# A nanobody against a Gemmatimonadota eL8/eL30/eS12/Gadd45 domain protein

Target, a ribosomal protein eL8/eL30/eS12/Gadd45 domain-containing protein from Gemmatimonadota (possibly one domain of it): MIGMDAAQQRKLVGLIGLGVRGRGAIIGVQQVREAARRGKLHLAIAAPDASSNSLEKVLPLLHARGITVVAGPSAVELGSAAGREATAVIGIVDKGLAKGIRALSLGPMPDTRRDGEELG

Starting binder, a nanobody (VHH): EVQLVESGGGLVQPGGSLRLSCAASGYNILLYTSGWYRQAPGKGREFVAAIDTEGRTNYADSVKGRFTISRDNSKNTVYLQMNSLRAEDTAVYYCAARLSSFNSPPYWGQGTQVTVSS

The two are predicted to dock like this:
Amino acid sequence: MIGMDAAQQRKLVGLIGLGVRGRGAIIGVQQVREAARRGKLHLAIAAPDASSNSLEKVLPLLHARGITVVAGPSAVELGSAAGREATAVIGIVDKGLAKGIRALSLGPMPDTRRDGEELG
Amino acid sequence: EVQLVESGGGLVQPGGSLRLSCAASGYNILLYTSGWYRQAPGKGREFVAAIDTEGRTNYADSVKGRFTISRDNSKNTVYLQMNSLRAEDTAVYYCAARLSSFNSPPYWGQGTQVTVSS
């Protein structure tokens, strides 16, 4: 699975399922765009195998609104977590759920990490 | 399968320019931070530049104003434009991607040699 260890993936999948059952999650590009425009989104989860065309329909809007996007499992696995077929993006409208998912997303590439020890 | 393939390295005179390319496959560069690192002979690998998912850039002090990181989303490719090259820029340059959501090591390319010499 791209970008995740098995424990992180299991936890993310569980949180997504909880969100869907509790109406804390929005499924699909069009619904995520609509929720973002209405200020309802706190976070989005995108499948790493989603096409650039799909992602470009949603990412600029999310970035303009300051909404964090995390990479999830594959589109098939993301859909399965939501009880659906393959899905490119899920939006999180529950603030507490978004916080839990953000904790799994542990940061960008640093300029001073171990591989760049010269700087830090 | 995740692959990062660097190209564009070569021999160049001081003051010259090169553009490095990093063609990514197996993932979409829009979802992950990409970066360039370099390693000169006998030295550790050092950070050069990064571009995050929002397009924000960050540079090592030694290359600010001379190097520019960018990306072309339609080609799933990250670039490093290197201008005003100096002898101390001689190194193997590596593309890297942190396939984020968790705290694992980045994926690395195979590297491309840049040599700045008269």
């Amino acid at each position: 699975m791209i970008g995740m260890d098995a424990a992180q993936q299991r936890k993310l999948v569980g949180l997504i399922g909880l969100g869907v059952r509790g109406r804390g999650a929005i499924i699909g590009v069009q619904q995520v765009r609509e929720a973002a425009r209405r200020g309802k989104l706190h976070l989005a989860i995108a499948a790493p195998d989603a096409s650039s065309n799909s992602l470009e329909k949603v990412l600029p809007l999310l970035h303009a609104r300051g909404i964090t996007v995390v990479a999830g499992p594959s589109a098939v696995e993301l859909g399965s977590a939501a009880g659906r077929e393959a899905t490119a993006v899920i939006g999180i409208v529950d603030k507490g759920l978004a916080k839990g998912i953000r904790a799994l997303s542990l940061g960008p590439m640093p300029d001073t990490r171990r591989d760049g020890e010269e700087l830090g | 399968e995740v692959q990062l393939v660097e190209s564009g390295g070569g021999l160049v005179q001081p003051g010259g320019s090169l553009r490095l390319s990093c063609a990514a496959s197996g993932y979409n560069i829009l979802l992950y931070t990409s970066g360039w690192y370099r390693q000169a002979p006998g030295k550790g690998r050092e950070f050069v530049a990064a571009i995050d998912t929002e397009g924000r850039t960050n540079y090592a002090d030694s290359v600010k104003g001379r190097f520019t990181i960018s990306r072309d989303n339609s080609k799933n490719t990250v670039y490093l434009q290197m201008n005003s090259l100096r002898a101390e820029d001689t190194a193997v340059y590596y593309c890297a991607a942190r396939l984020s959501s968790f705290n694992s090591p980045p994926y690395w390319g195979q590297g491309t040699q840049v040599t700045v010499s008269s």

The site on the target takes in the N-terminal loop, a strand at V69 to A71, the stretch from A46 through the helix bearing H63, and parts of the C-terminal region. Nanobody residues are numbered sequentially along the chain, not by an antibody scheme.

All structures and binding outcomes here are computed predictions, and none comes from an assay. Each design is made by editing the incumbent, the best design so far, and is compared with it. The first incumbent is the starting nanobody, which the prediction cannot place on the target with confidence.

## CDR1 and the middle of CDR3

Design 1 makes the CDR1 edit L31->M, and predicted binding is essentially unchanged. The flexible, hydrophobic methionine does find a place against the target's A46, P48, L55 and A71, a nonpolar patch that suits it. This brings no clear advantage over leucine, however, and the edit is dropped.

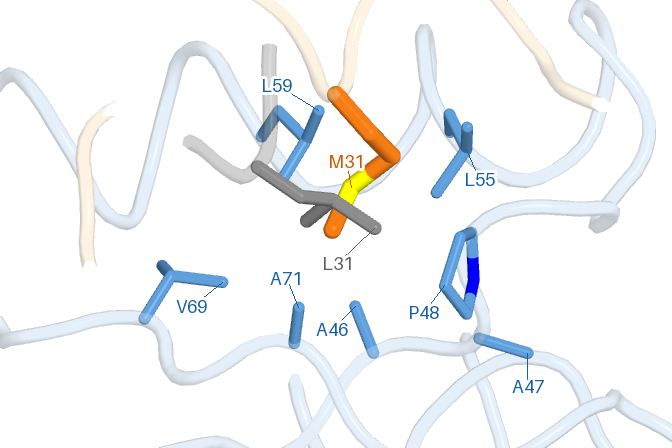
L31->M beside target A46, P48, L55 and A71, with the old side chain gray, the new one orange and the target's residues blue. Here and below, any dashes link polar atoms that lie close in one sampled model; the description keeps to bonds found in a majority of the models.

Design 2, with L30->D in CDR1, comes out behind in the prediction. Neither version has a dependable pose, so contacts cannot explain the result. Trading a hydrophobic side chain for a short, charged one may remove a surface that the loop needs for docking. L30 stays.

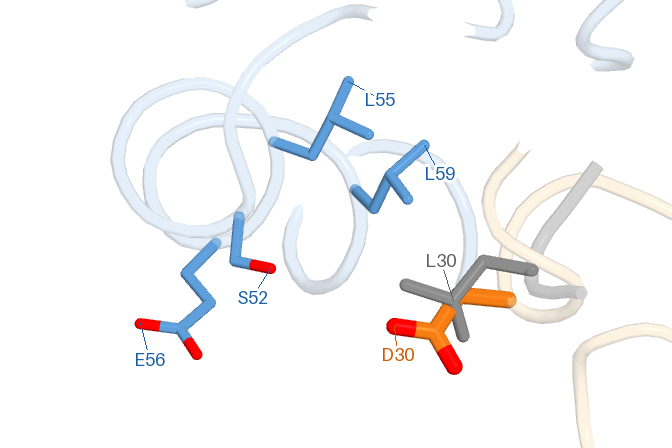
L30->D with target S52, L55, E56 and L59.

Design 3 carries S101->G in CDR3, which makes no real difference to predicted binding. Glycine removes the hydroxyl and loosens the backbone, but the nanobody's placement remains uncertain. The serine is retained.

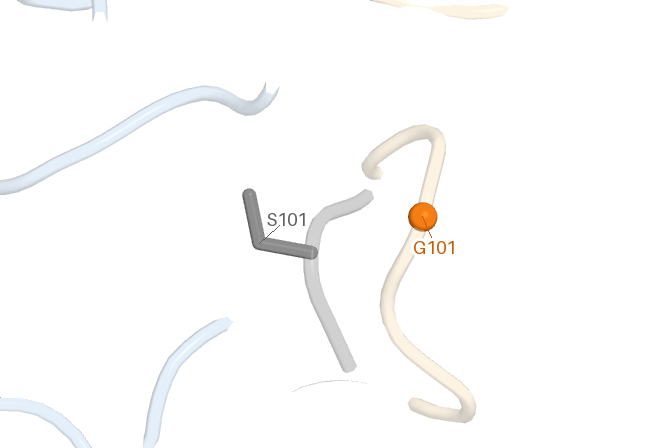
S101->G, with the old binder laid onto the new pose and no target residue close enough to be drawn.

Design 4 combines L30->S + L31->I + Y32->W + S34->R and is predicted to bind more weakly. These CDR1 edits swap a leucine for a small polar residue, introduce a branch next to the backbone, enlarge an aromatic ring and add a positive charge. With no reliable pose before or after, the loss cannot be traced to any one of them. None is kept.

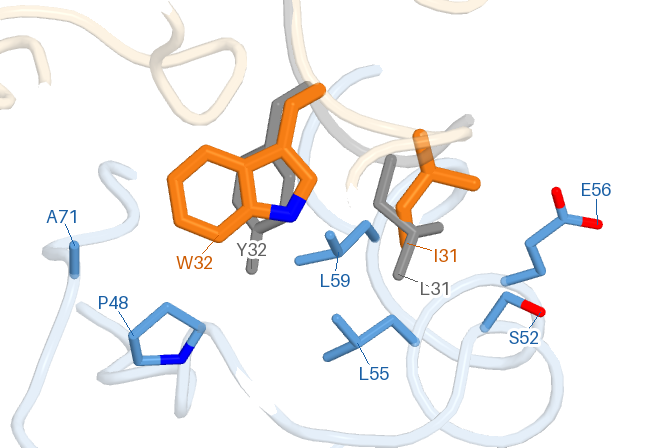
L31->I and Y32->W near target P48, L55, L59 and A71, with the old binder laid onto the new pose.

Design 5 tries S100->V in CDR3, and predicted binding stays about level. Valine puts a branched hydrocarbon in place of a small polar side chain, but the binder still has no settled position, so no contact can be assigned to it. The incumbent stands.

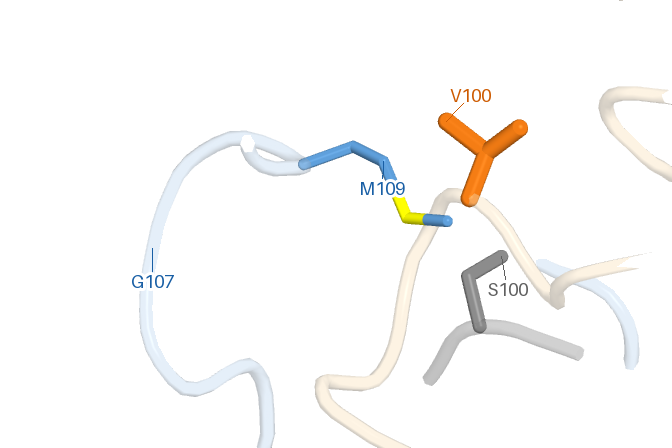
S100->V with target G107 and M109.

Design 6 makes the CDR1 edit Y27->W and finishes roughly even with the incumbent in the prediction. One aromatic residue replaces another, and the docking stays unresolved. The larger ring appears tolerated here without helping, and Y27 remains.

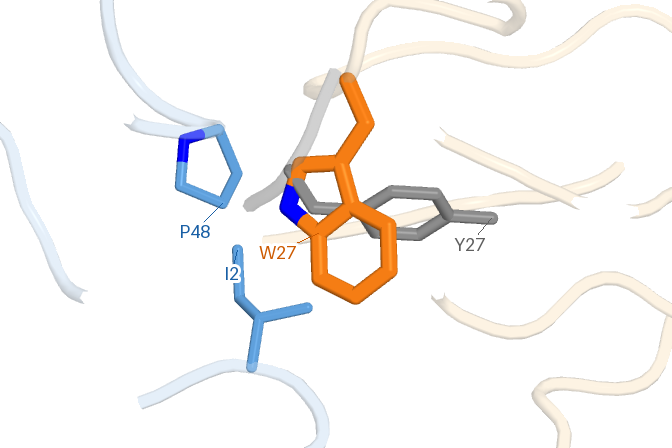
Y27->W with target I2 and P48.

## CDR2 and the end of CDR1

Design 7 reverses a charge in CDR2 with E54->K, an edit predicted to boost binding. The previously unplaced nanobody now has a defined pose, in which K54 lies against the target's helical H63. Lysine's long hydrocarbon stem can rest on a histidine ring, and removing the negative charge may also help, though the contact does not separate these effects. This design becomes the incumbent.

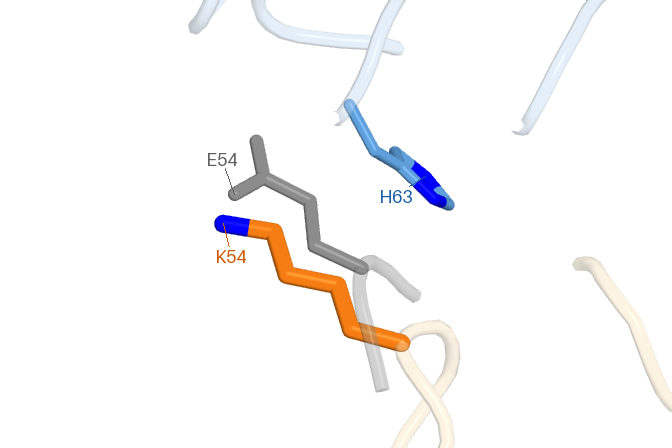
E54->K with target H63.

In design 8, the CDR1 edit is Y32->A, and the modelled interface improves. The tyrosine had contacted the target's I2, P48 and A71, whereas the alanine makes no lasting contact. The pose shifts: binder R98 leaves target M109, and binder S100 forms a backbone-to-backbone hydrogen bond with target A71.

A plausible reading is that the bulky ring kept CDR3 away from the target's strand. A side chain can make several contacts and still stand in the way of a better arrangement. A32 is carried forward.

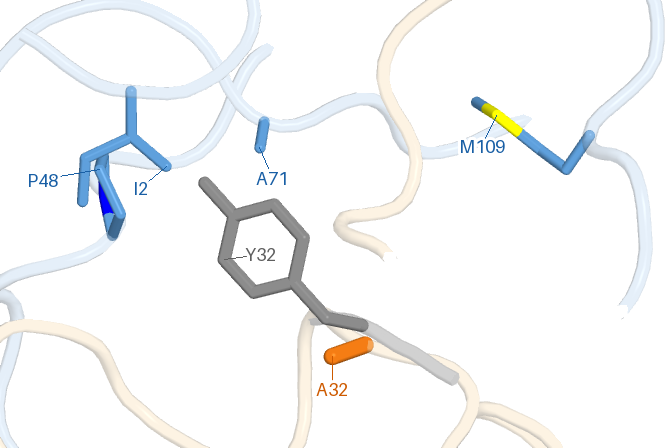
Y32->A with target I2, P48, A71 and M109.

## CDR3, the strand and the target's tail

Design 9 brings together G26->P + L31->F in CDR1 and R98->K + P105->L in CDR3, and predicted binding is sharply reduced. The binder no longer docks reliably. In the incumbent, its G26, R98 and P105 only graze the target's I2, R113 and G3 respectively, while L31 sits against target A46, P48 and L55. Phenylalanine may crowd that patch, or proline may distort CDR1, but the edits cannot be judged separately. All are discarded.

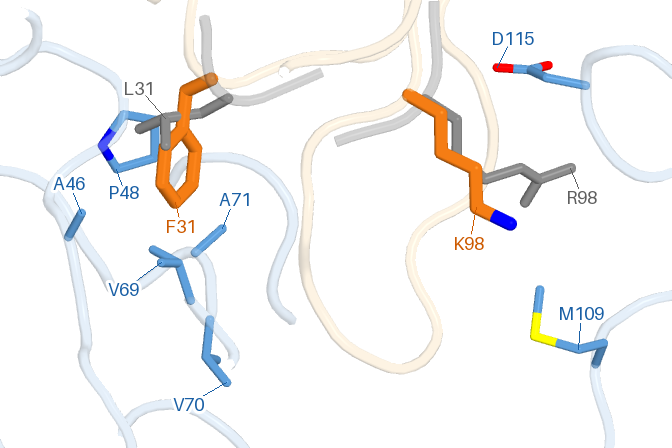
L31->F and R98->K with target A46, P48, V69, V70, A71, M109 and D115.

Design 10 changes the base of CDR3 with R98->W and comes out far behind in the prediction. Where arginine had just brushed target R113, tryptophan settles against target P110, and the pose moves. Binder F47 picks up target R114, but binder T33 and Y37 both lose target L119. An aromatic ring on proline is usually a favorable pairing, yet here it seems to cost a more useful hold on the tail. R98 stays.

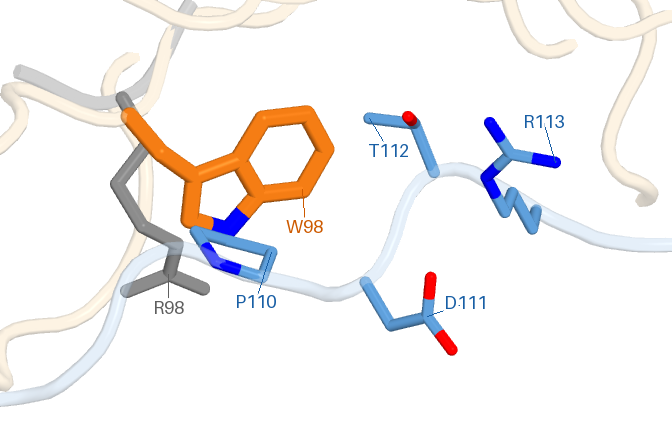
R98->W with target P110, D111, T112 and R113.

Design 11 applies S100->V to the current incumbent and is predicted to bind more tightly. The backbone hydrogen bond with target A71 survives, and the valine adds side-chain contact with target V70. Further along CDR3, N103 gains a hydrogen bond to target Q8.

Valine favors an extended backbone and offers a nonpolar surface, both apt beside a hydrophobic strand. The same edit had no clear effect in design 5, which suggests that it helps only once the loop is positioned there. It is adopted.

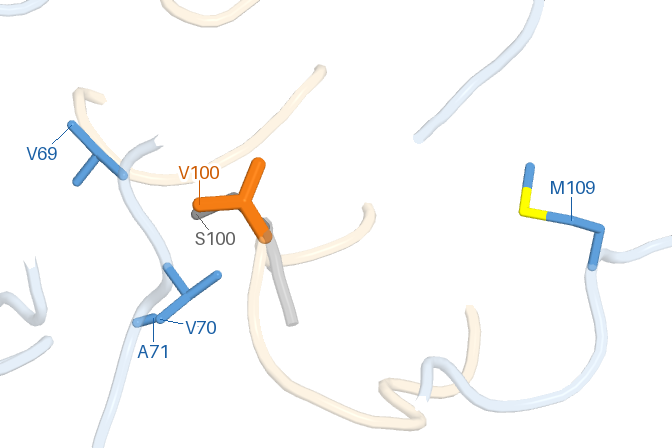
S100->V with target V69, V70, A71 and M109.

Design 12 introduces P106->D late in CDR3, leaving predicted binding about the same. Proline's contact with target P110 gives way to a hydrogen bond from aspartate to the backbone of target G120. The nonpolar and polar contacts seem to be of similar value, and the incumbent is not replaced.

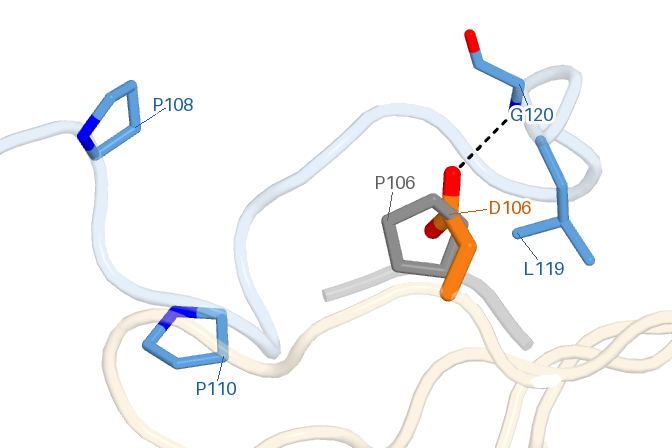
P106->D with target P108, P110, L119 and G120.

Design 13 spans all three CDRs with I29->V + R56->K + P105->G + P106->D, and it comes out ahead in the prediction. Binder positions 29 and 56 have no persistent target contact before or after. G105 gives up proline's contact with target G3, and D106 again trades target P110 for the G120 backbone.

Around these edits, binder S101 moves from target A71 to G3, binder F102 gains a backbone-to-backbone hydrogen bond with that same glycine, and framework Y37 hydrogen-bonds to the backbone of target L119. Removing consecutive prolines may let CDR3 fit the target's N-terminal loop more closely. Since P106->D was neutral alone and the others are not tested singly, the gain belongs to the set, which is carried forward whole.

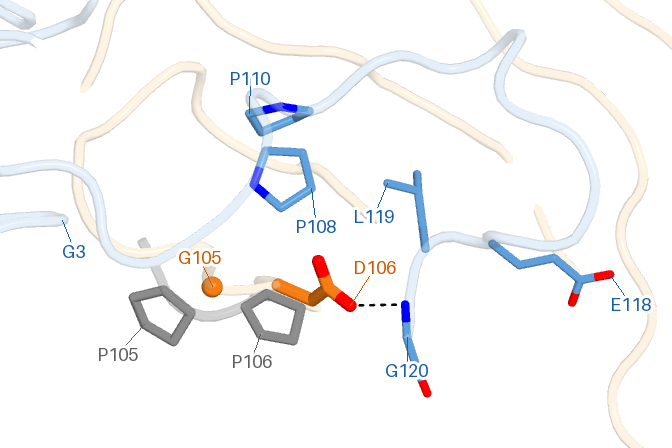
P105->G and P106->D with target G3, P108, P110, E118, L119 and G120.

## CDR loops and the target's N-terminus

Design 14 makes K54->L + K56->E in CDR2 and R98->Y + F102->L in CDR3, and the modelled interface deteriorates severely. No trustworthy pose remains. In the incumbent, K54 rests on target H63, R98 rests on target L119, and K56 has no regular partner.

Binder F102 is the most extensively engaged of the edited residues. It lies among the target's M4, L12, V70, I101, L104 and S105, while its backbone hydrogen-bonds to target G3 and S105. Leucine may fill this largely hydrophobic pocket too poorly, but the accompanying edits could equally contribute. None is retained.

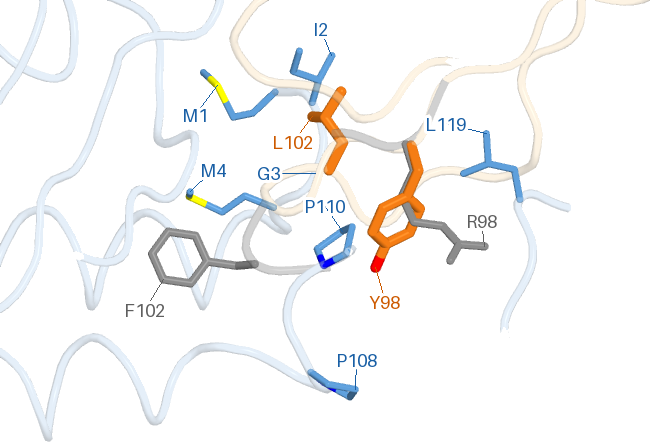
F102->L and R98->Y near target I2, G3, M4, P110 and L119, with the variant laid onto the earlier design's pose.

Design 15 tests Y27->I in CDR1, which is predicted to diminish binding. Both side chains only skim the target's I2 and P48, so the differences lie elsewhere. Binder V2 loses target I2, and F102 loses both target L12 and its hydrogen bond with target G3. New contacts from binder L99 to target P48 and from binder S101 to the G3 backbone apparently do not compensate. The aromatic ring may help support the neighboring loops, and it is kept.

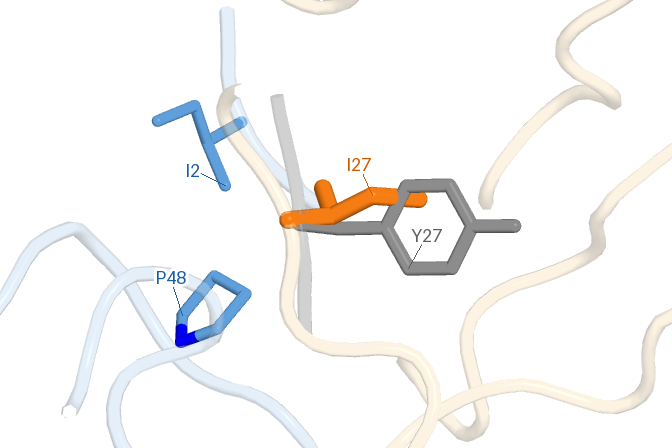
Y27->I with target I2 and P48.

Design 16 pairs D52->N + K54->G in CDR2 with V100->P + N103->G in CDR3 and is predicted to bind much more weakly. Binder N52 gains a hydrogen bond to the backbone of target T112, and P100 keeps the backbone bond with target A71 while reaching target P110.

The glycines, however, give up a good deal. G54 scarcely reaches target H63. G103 retains only a faint contact with target G3, losing asparagine's hydrogen bonds to target G3 and Q8 and its contact with target L106. Binder S101 also leaves G3, and F102 loses its backbone bonds to target G3 and S105. The CDR3 tip appears to loosen, though no single edit can be blamed. The incumbent stands.

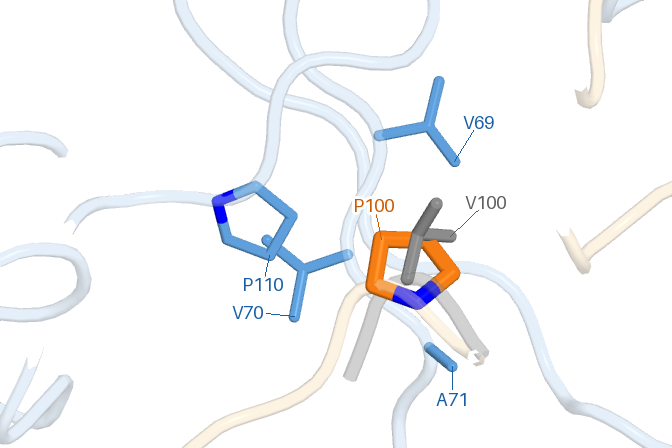
V100->P with target V69, V70, A71 and P110.

Design 17 places A96->P at the start of CDR3, and predicted binding is reduced. Alanine sits snugly against target L119, which proline hardly meets. Binder S101 gains contact with target A71 and hydrogen bonds to the backbones of target G3 and A71, but F102 loses target L104. Proline lacks a backbone NH and restricts the chain's geometry, so it may disturb the base of the loop and thereby its tip. A96 stays.

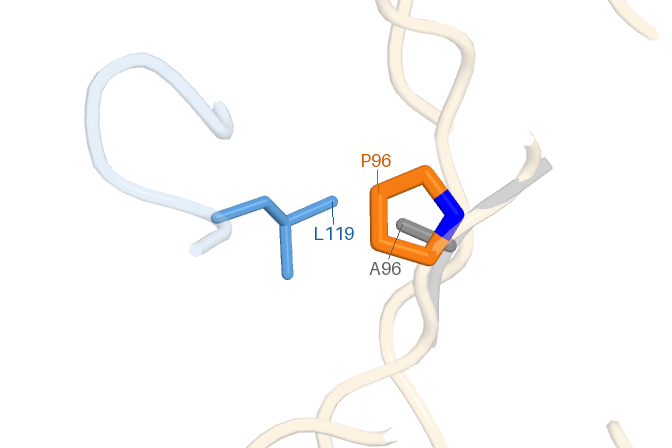
A96->P with target L119.

Design 18 uses Y27->E in CDR1 and falls far behind in the prediction. The tyrosine had only slight contact with the target's I2 and P48, yet with glutamate the binder's placement becomes uncertain altogether. A charge is a poor match for these nonpolar neighbors. Together with the isoleucine result and the earlier tolerance of tryptophan, this suggests a structural role for an aromatic ring here. The edit is discarded.

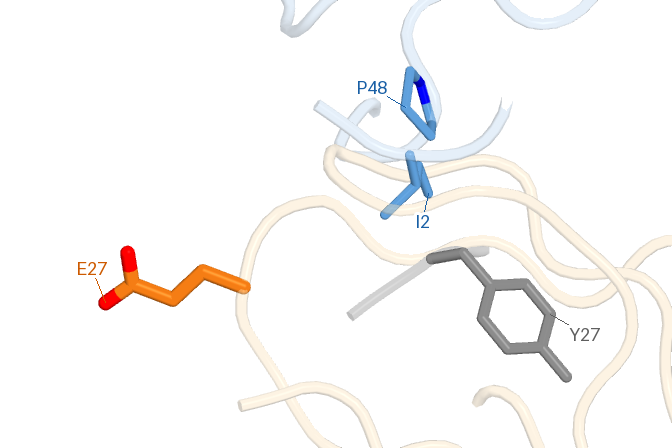
Y27->E near target I2 and P48, with the variant laid onto the earlier design's pose.

Design 19 makes the CDR3 edit N103->H, and predicted binding drops steeply. Histidine still touches target G3, but the backbone bond to that residue, the hydrogen bond to target Q8 and the contact with target L106 all disappear. As in design 16, binder S101 leaves G3 and F102 loses its backbone bonds to target G3 and S105. Asparagine's compact amide seems to hold this turn in a way that neither histidine nor, probably, glycine reproduces. N103 stays.

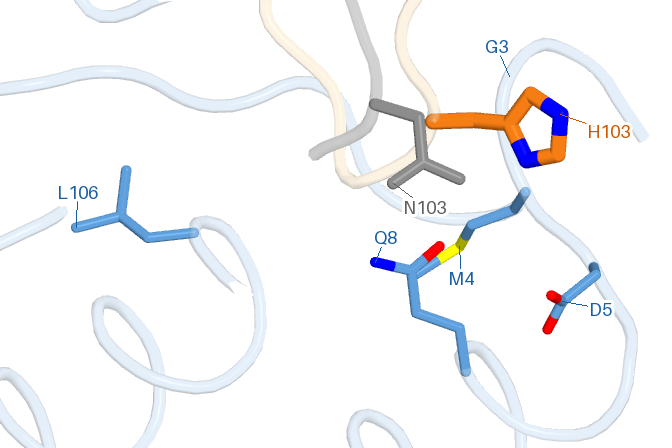
N103->H with target G3, M4, D5, Q8 and L106.

## The whole interface

The best design overall is design 13, which differs from the start by I29->V + Y32->A + E54->K + R56->K + S100->V + P105->G + P106->D. It is predicted to bind far more tightly than the starting nanobody, and its interface is modelled with confidence.

Its sequence is: EVQLVESGGGLVQPGGSLRLSCAASGYNVLLATSGWYRQAPGKGREFVAAIDTKGKTNYADSVKGRFTISRDNSKNTVYLQMNSLRAEDTAVYYCAARLVSFNSGDYWGQGTQVTVSS

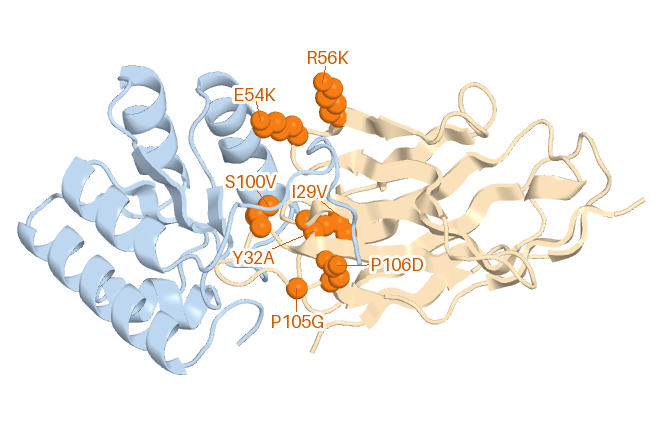
The whole final complex, with the target pale blue, the binder pale orange and the side chains that differ from the start shown as orange spheres.

## What this target wants

The predictions favor a CDR3 that joins backbone hydrogen bonding to hydrophobic packing. Binder F102 supplies a large nonpolar side chain for the pocket around target M4, L12, V70, I101 and L104, although it is never varied alone. N103 supplies a small amide for target Q8, and both residues pair with the backbone of target G3. Binder position 100 bonds to the backbone of target A71 and does better as valine than serine once the loop is docked, even though its contact with target V70 does not persist in the best design.

In CDR1, the modelled interface has hydrophobic side chains at 30 and 31, lying against target L55 and its neighbors, while N28 hydrogen-bonds to target P48, A50 and S52. The predictions prefer an aromatic residue at binder position 27, a small one at 32, and lysine over glutamate at 54, facing target H63. The target's tail is held by binder Y37, A96 and R98 around L119, with D106 reaching G120. At the edges, binder V2 and L99 meet target I2, and framework N73 hydrogen-bonds to target S52 and E56.

The predictions argue against acidic residues at binder positions 27 and 30, isoleucine at 27, a bulky ring at 32 or 98, proline at 96 and histidine at 103. More generally, they disfavor edits that gain a local contact while loosening the hold on the target's L119 or its N-terminal backbone.